# A nanobody against a Fluviicola prolyl isomerase

A loop tyrosine of the target, a peptidyl-prolyl cis-trans isomerase from Fluviicola, hydrogen-bonded to the CDR3 backbone of the starting nanobody. That structure, like every structure and verdict on binding here, came from calculation rather than experiment.

Target sequence: MTVDTNMVVSLSYKLTNHKTGEHIEETSENQPMEFLYGVERIIPAFEVNIHGLKAGDTFEFDIPSAEAYGDKNDDHVALIPISVFFDETGKVDETQIKVGAILPMTDNEGNHLRGTILEMTDETVTMDFNHPLAGTDLLFKGTILDVRPATDEEIAHGHSHGAHGHHH

Starting nanobody: EVQLVESGGGLVQAGGSLRLSCAASGSIGSGLERGWYRQAPGKQRVVVASIDNKGDTYYSNSVKGRFTISRDNAKNTVYLQMNSLKPEDTAVYYCWLITIMGLEYWGQGTQVTVSS

Numbering runs sequentially along each chain. Each round mutated the working design, the best nanobody up to that point, and was compared with it.

## The CDR3 tip and neighbouring loops

Round 1 made Ser30Arg/Ile100Leu. Ser30 in CDR1 grazed target residues 24 to 26, while Ile100 in CDR3 lay against target Glu25 and Leu133. Computed binding held level. Arg30 found no lasting partner, and Leu100 kept the packing, as might be expected of an isomer.

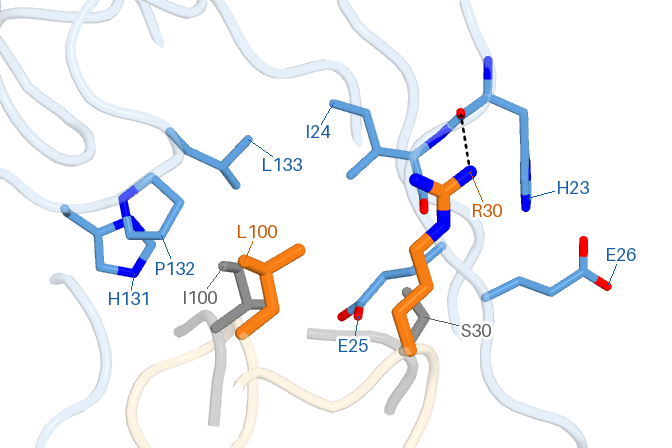
Ile100Leu and Ser30Arg near target Glu25 and Leu133, with old side chains gray, new ones orange and target residues blue. Dashes in these pictures mark polar contacts in a single prediction; the discussion ignores those that don't recur across predictions.

Round 2 tried Ile98Leu/Ile100Lys, both in CDR3, where Ile98 had brushed target Arg114. The variant underperformed in silico. Leu98 made no stable contact, and Lys100 kept target Glu25 but lost Leu133 and the backbone bond to Tyr69. A charged side chain may suit this partly nonpolar spot poorly, even beside a glutamate.

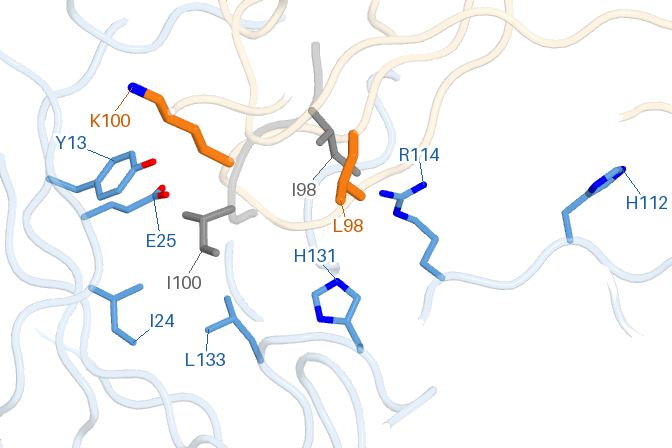
Ile100Lys and Ile98Leu with target Glu25, Arg114 and Leu133.

In round 3, Ser30Tyr/Glu33Asp replaced the lightly engaged serine and shortened a CDR1 glutamate that formed a salt bridge with target Arg114. The prediction hardly moved. Asp33 preserved the bridge, so either acid could evidently reach, and Tyr30 rested on target Glu25.

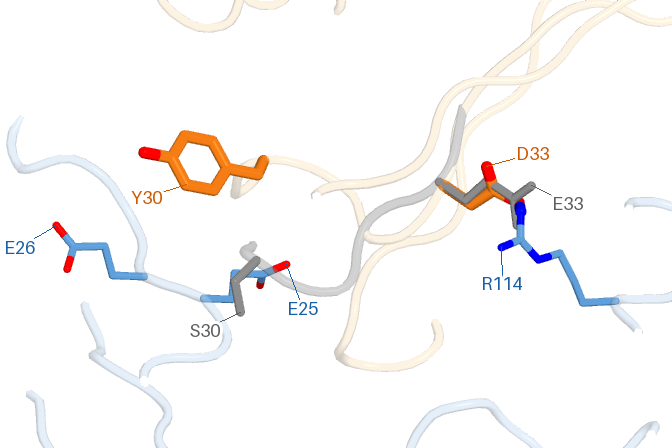
Ser30Tyr and Glu33Asp with target Glu25 and Arg114, the old binder laid onto the new pose.

Round 4 introduced Gly29Asp/Tyr58Asp. Gly29 sat near target Glu25 and Glu26, and the CDR2 residue Tyr58 covered target Gln96, Leu103 and Pro104. The predicted loss was large, and no reliable binding pose emerged. Removing a ring from a nonpolar patch or putting an acid beside two glutamates could each explain it.

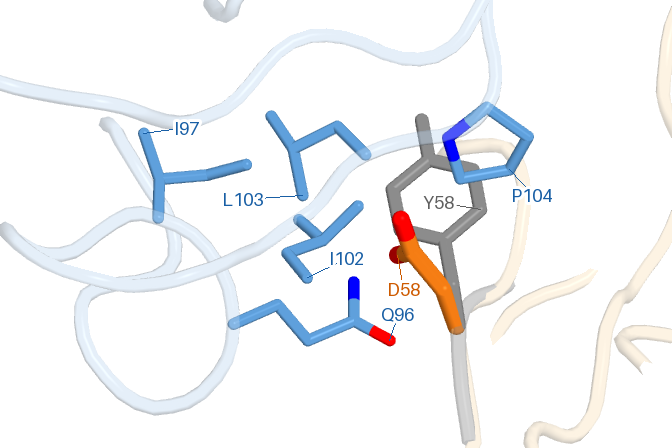
Tyr58Asp near target Gln96, Leu103 and Pro104, the variant laid onto the earlier pose.

Round 5, Ser30Pro/Ile100Pro, revisited the two positions flanking target Glu25. It came out even in the prediction. Pro30 made only glancing contact, while Pro100 met target Leu15 and Glu25 and kept the backbone bond to Tyr69. A compact nonpolar ring seemed acceptable there.

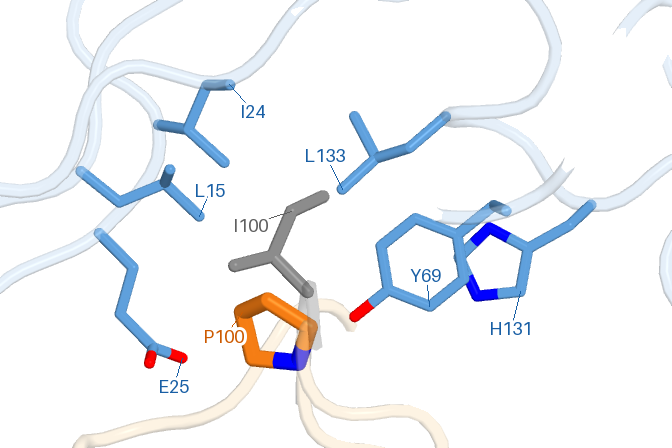
Ile100Pro with target Leu15, Glu25 and Tyr69.

## The surface around target Pro104 and Arg114

Round 6 combined Glu33Met/Ile100Leu, changing the partner of target Arg114 and the isoleucine against target Glu25 and Leu133. The modelled interaction got stronger, and this became the working design. Met33 lay on target Ile102 and Pro104, while Leu100 kept its packing and bonded through its backbone to target His131. Since Leu100 had brought no gain in round 1, methionine was the likelier cause: covering nonpolar surface may be worth more than an exposed salt bridge.

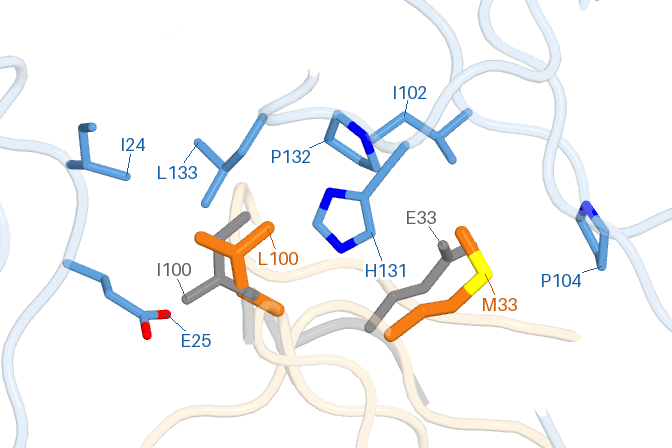
Ile100Leu and Glu33Met with target Glu25, Ile102, Pro104 and Leu133.

Round 7 tested Ser30Lys/Leu103Ile. Ser30 now hydrogen-bonded to target Glu25, and the nanobody's Leu103, in CDR3, touched target Met33, Arg41 and Ile42. Computed binding went down. Lys30 lost the hydrogen bond, Ile103 retained only target Arg41, and the nanobody's Met101 slipped off target Tyr13 and Phe46. Branching nearer the backbone at 103 may have disturbed the loop's fit.

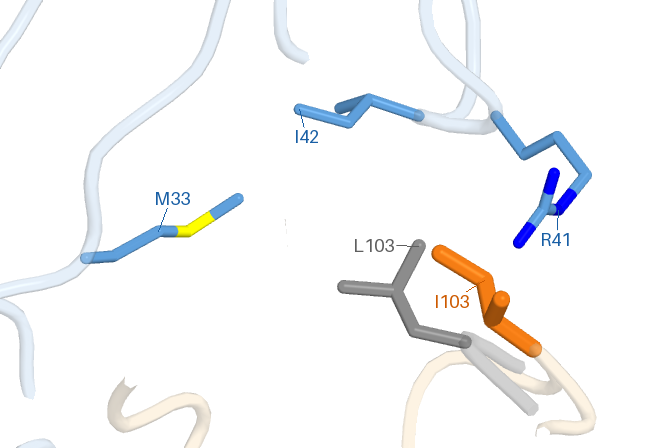
Leu103Ile with target Met33, Arg41 and Ile42.

Round 8 brought Leu32Trp/Ile98Val. Leu32 in CDR1 skimmed target Ile102, Arg114 and Pro132, and Ile98 leaned on that arginine. Neither a gain nor a loss was predicted. Trp32 settled against those same residues and Val98 kept the arginine, so the added contact brought no evident benefit.

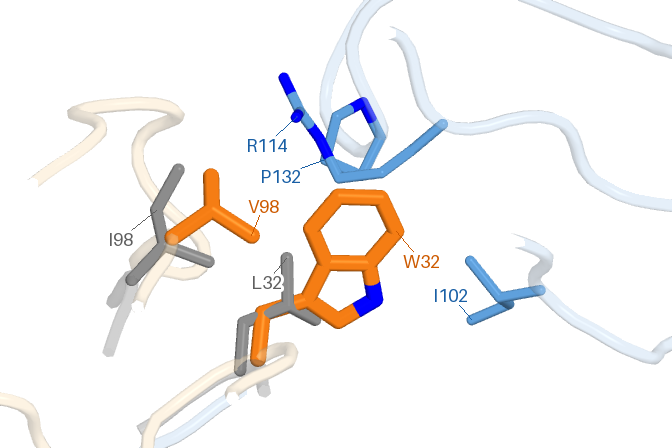
Leu32Trp and Ile98Val with target Ile102, Arg114 and Pro132.

In round 9, Asp52Ser/Asp56Glu altered CDR2 aspartates that just reached target Ile102 and Lys98, respectively. This pair came out behind in the prediction. Ser52 had no steady partner, Glu56 remained peripheral, and the nanobody's Leu103 left target Arg41. The local contacts offered little explanation.

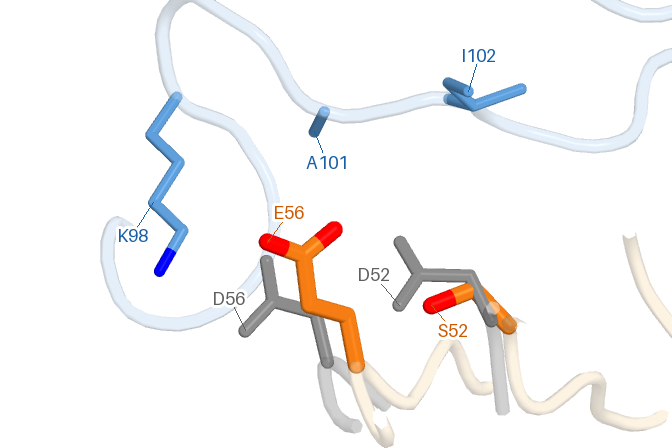
Asp56Glu and Asp52Ser with target Lys98, Ala101 and Ile102.

Round 10 made Met33Glu/Lys54Leu. The methionine covered target Ile102 and Pro104, and Lys54 in CDR2 hydrogen-bonded to the backbone of target Gly100. The modelled interaction weakened. Glu33 recovered its bridge to target Arg114 at the expense of the nonpolar packing, and Leu54 made no lasting contact. This agreed with round 6, though the lost lysine bond could also have mattered.

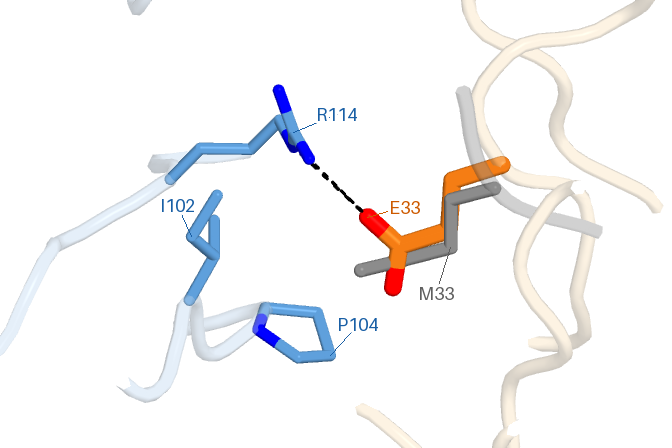
Met33Glu with target Ile102, Pro104 and Arg114.

Round 11 paired Tyr58Arg/Gly102Thr. The tyrosine spanned target Gln96, Ile97, Leu103 and Pro104, whereas the CDR3 glycine had no regular partner. Computed binding fell sharply, leaving no trustworthy pose. Both charged replacements of Tyr58 had now fared badly, suggesting a need for its ring, but each came with the loss of a glycine that may have shaped a loop.

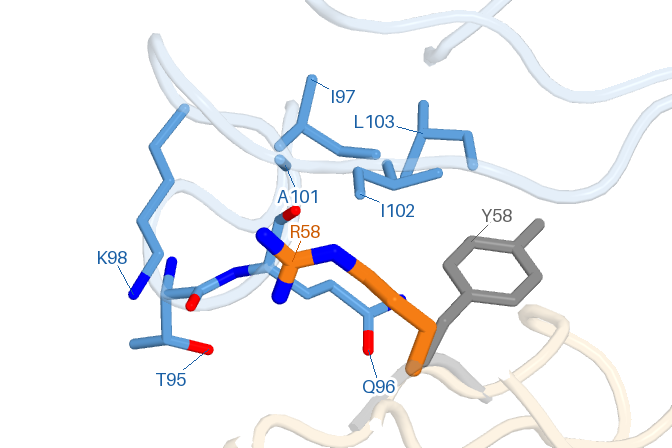
Tyr58Arg near target Gln96, Ile97 and Leu103, the variant laid onto the earlier pose.

Round 12, Ser50His/Asp52Glu, enlarged CDR2 residues that lightly touched target Pro104 and Ile102, respectively. A predicted loss followed. Both new side chains hydrogen-bonded to the backbone of target Ile102, and His50 pressed on target Leu103 and Pro104. The nanobody's Met33 lost that proline, so the additions may have displaced better packing.

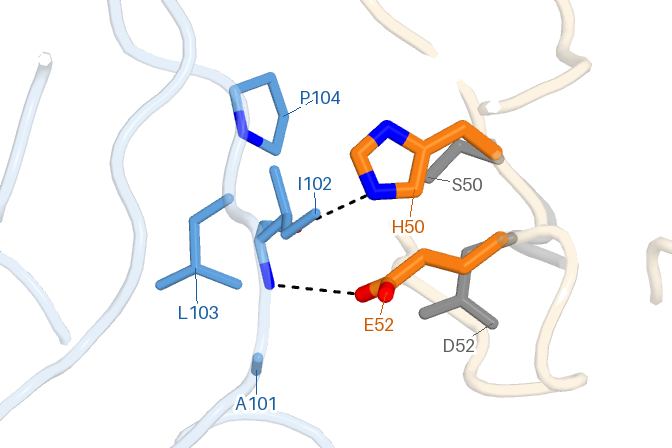
Ser50His and Asp52Glu with target Ile102, Leu103 and Pro104.

## The pocket beside target Tyr69

Round 13 introduced Leu32Val/Met101Leu. Leu32 made only faint contacts, while Met101 reached among target Tyr13, Met33, Phe46 and Phe140 and bonded through its backbone to Tyr69. The variant outperformed the working design in silico and replaced it. Val32 had no steady contact; Leu101 gave up the methionine's packing partners but lay against target Tyr69 and kept the bond. The nanobody backbone also gained hydrogen bonds from Gly31 to target Glu25 and from Glu1 to target Glu34. Better seating of the loops was plausible, though neither mutation was tested alone.

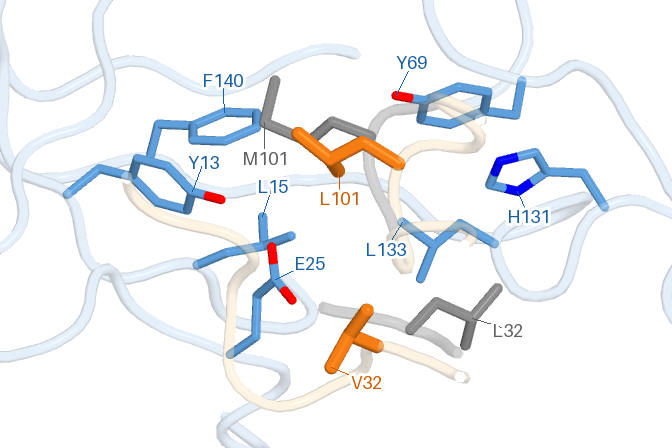
Met101Leu and Leu32Val with target Tyr13, Glu25, Tyr69 and Phe140.

Round 14 tried Ile98Trp/Leu101Ser, at residues resting on target Arg114 and Tyr69, respectively. It underperformed in silico. Trp98 added contact with target Pro132, but Ser101 scarcely reached Tyr69, and the nanobody's Glu1 lost its salt bridge to target Arg41. Serine was probably too small and polar for the pocket.

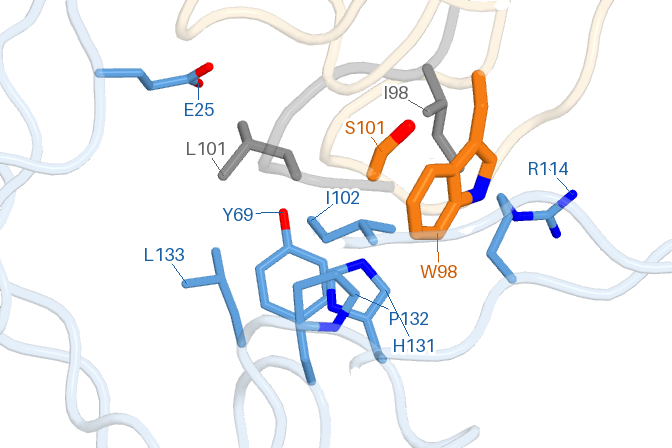
Leu101Ser and Ile98Trp with target Tyr69, Arg114 and Pro132.

In round 15, Trp96Gln/Leu101Val changed a CDR3 tryptophan that grazed target Pro104, along with the leucine on target Tyr69. The modelled interaction got much weaker. The pose shifted, Gln96 found no partner, and Val101 kept the backbone bond without the packing. Valine may have been too short, or the tryptophan may have supported the loop.

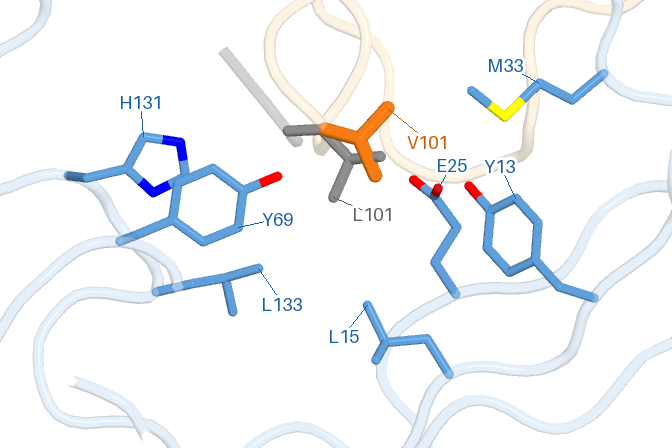
Leu101Val with target Tyr13, Tyr69 and Leu133.

Round 16 made Asp52Leu/Leu100Phe. Asp52 was at the edge of target Ile102, and Leu100 lay on target Glu25, Pro132 and Leu133. The variant came out far behind in the prediction. Leu52 packed against target Ile102 and Phe100 added target Ile24, but the backbone bond from position 100 to target His131 disappeared. The ring may have been too bulky, or the aspartate structurally useful.

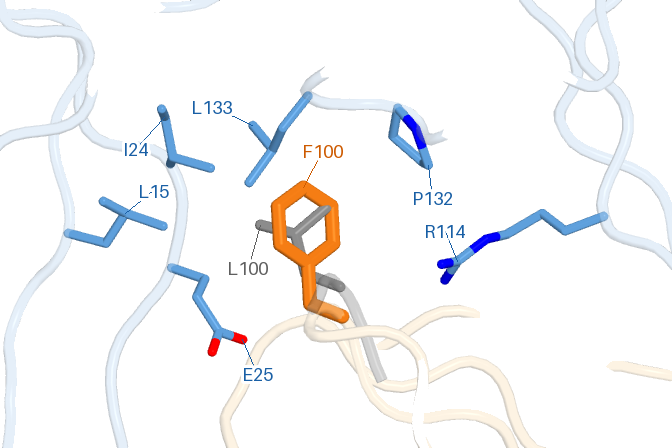
Leu100Phe with target Ile24, Glu25, Pro132 and Leu133.

## The rim near target Gln31 and Gln96

Round 17 tested Ser27Leu/Ser30Asp in CDR1. Ser27 hydrogen-bonded to the backbone of target Gln31 and touched target Met33, while Ser30 skimmed target residues 24 to 26. Computed binding dropped. Leu27 kept the methionine contact but lacked a hydroxyl for the bond, and Asp30 sat against target Glu25, where like charges may have repelled.

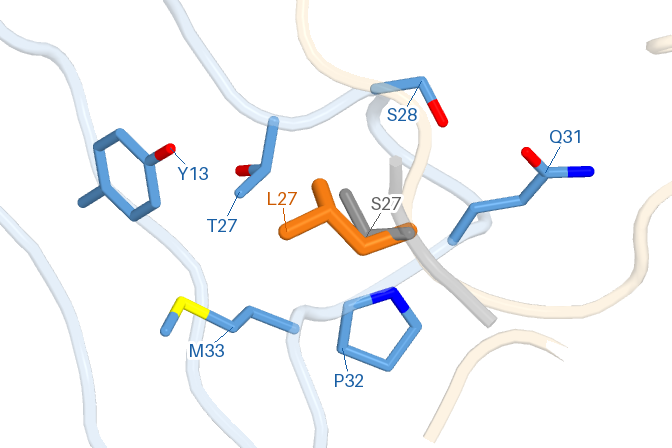
Ser27Leu with target Gln31, Pro32 and Met33.

Round 18, Asp52Asn/Tyr59Glu, changed the aspartate near target Ile102 and a CDR2 tyrosine whose backbone bonded to target Gln96. The result was a predicted loss. Asn52 made no stable contact. Glu59 and the nanobody's Thr57 added hydrogen bonds to target Gln96, but Tyr58 lost its packing there, perhaps a poor exchange. Every replacement of Asp52 had accompanied a loss, hinting at a role its sparse contacts did not reveal.

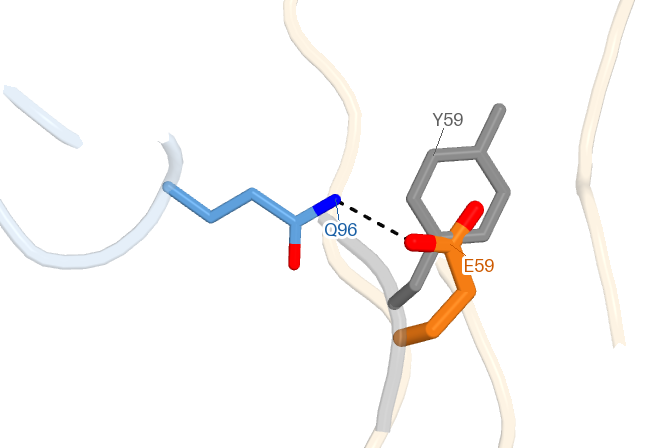
Tyr59Glu with target Gln96.

## The interface as a whole

The best design was that of round 13, carrying Leu32Val/Glu33Met/Ile100Leu/Met101Leu. It far outperformed the starting nanobody in silico, and its interface was modelled with moderate confidence.

Final nanobody: EVQLVESGGGLVQAGGSLRLSCAASGSIGSGVMRGWYRQAPGKQRVVVASIDNKGDTYYSNSVKGRFTISRDNAKNTVYLQMNSLKPEDTAVYYCWLITLLGLEYWGQGTQVTVSS

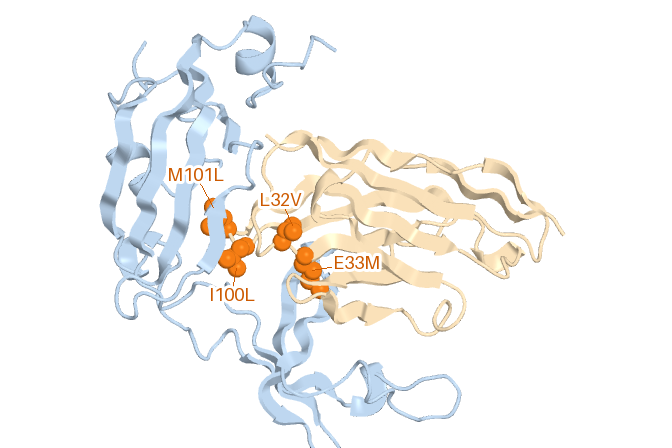
The final complex, with the target pale blue, the nanobody pale orange and the side chains that differ from the start as orange spheres.

Because mutations came in pairs, the preferences of single positions remained inferences. The predictions favored nonpolar cover for the target surface around Ile102, Leu103 and Pro104, supplied by methionine at nanobody position 33 and tyrosine at 58. In CDR3 they favored medium-sized aliphatic side chains: leucine at 100 against target Glu25 and Leu133, leucine at 101 against target Tyr69, and leucine at 103 beside target Arg41. Nanobody Ser27, Ser50, Asp52 and Trp96 were best left in place, while positions 30 and 32 tolerated some variety.

The predictions disfavored charge at nanobody position 58, lysine or phenylalanine at 100, and short side chains at 101. They also gave no reward for extra hydrogen bonds or a salt bridge when these came at the cost of nonpolar packing.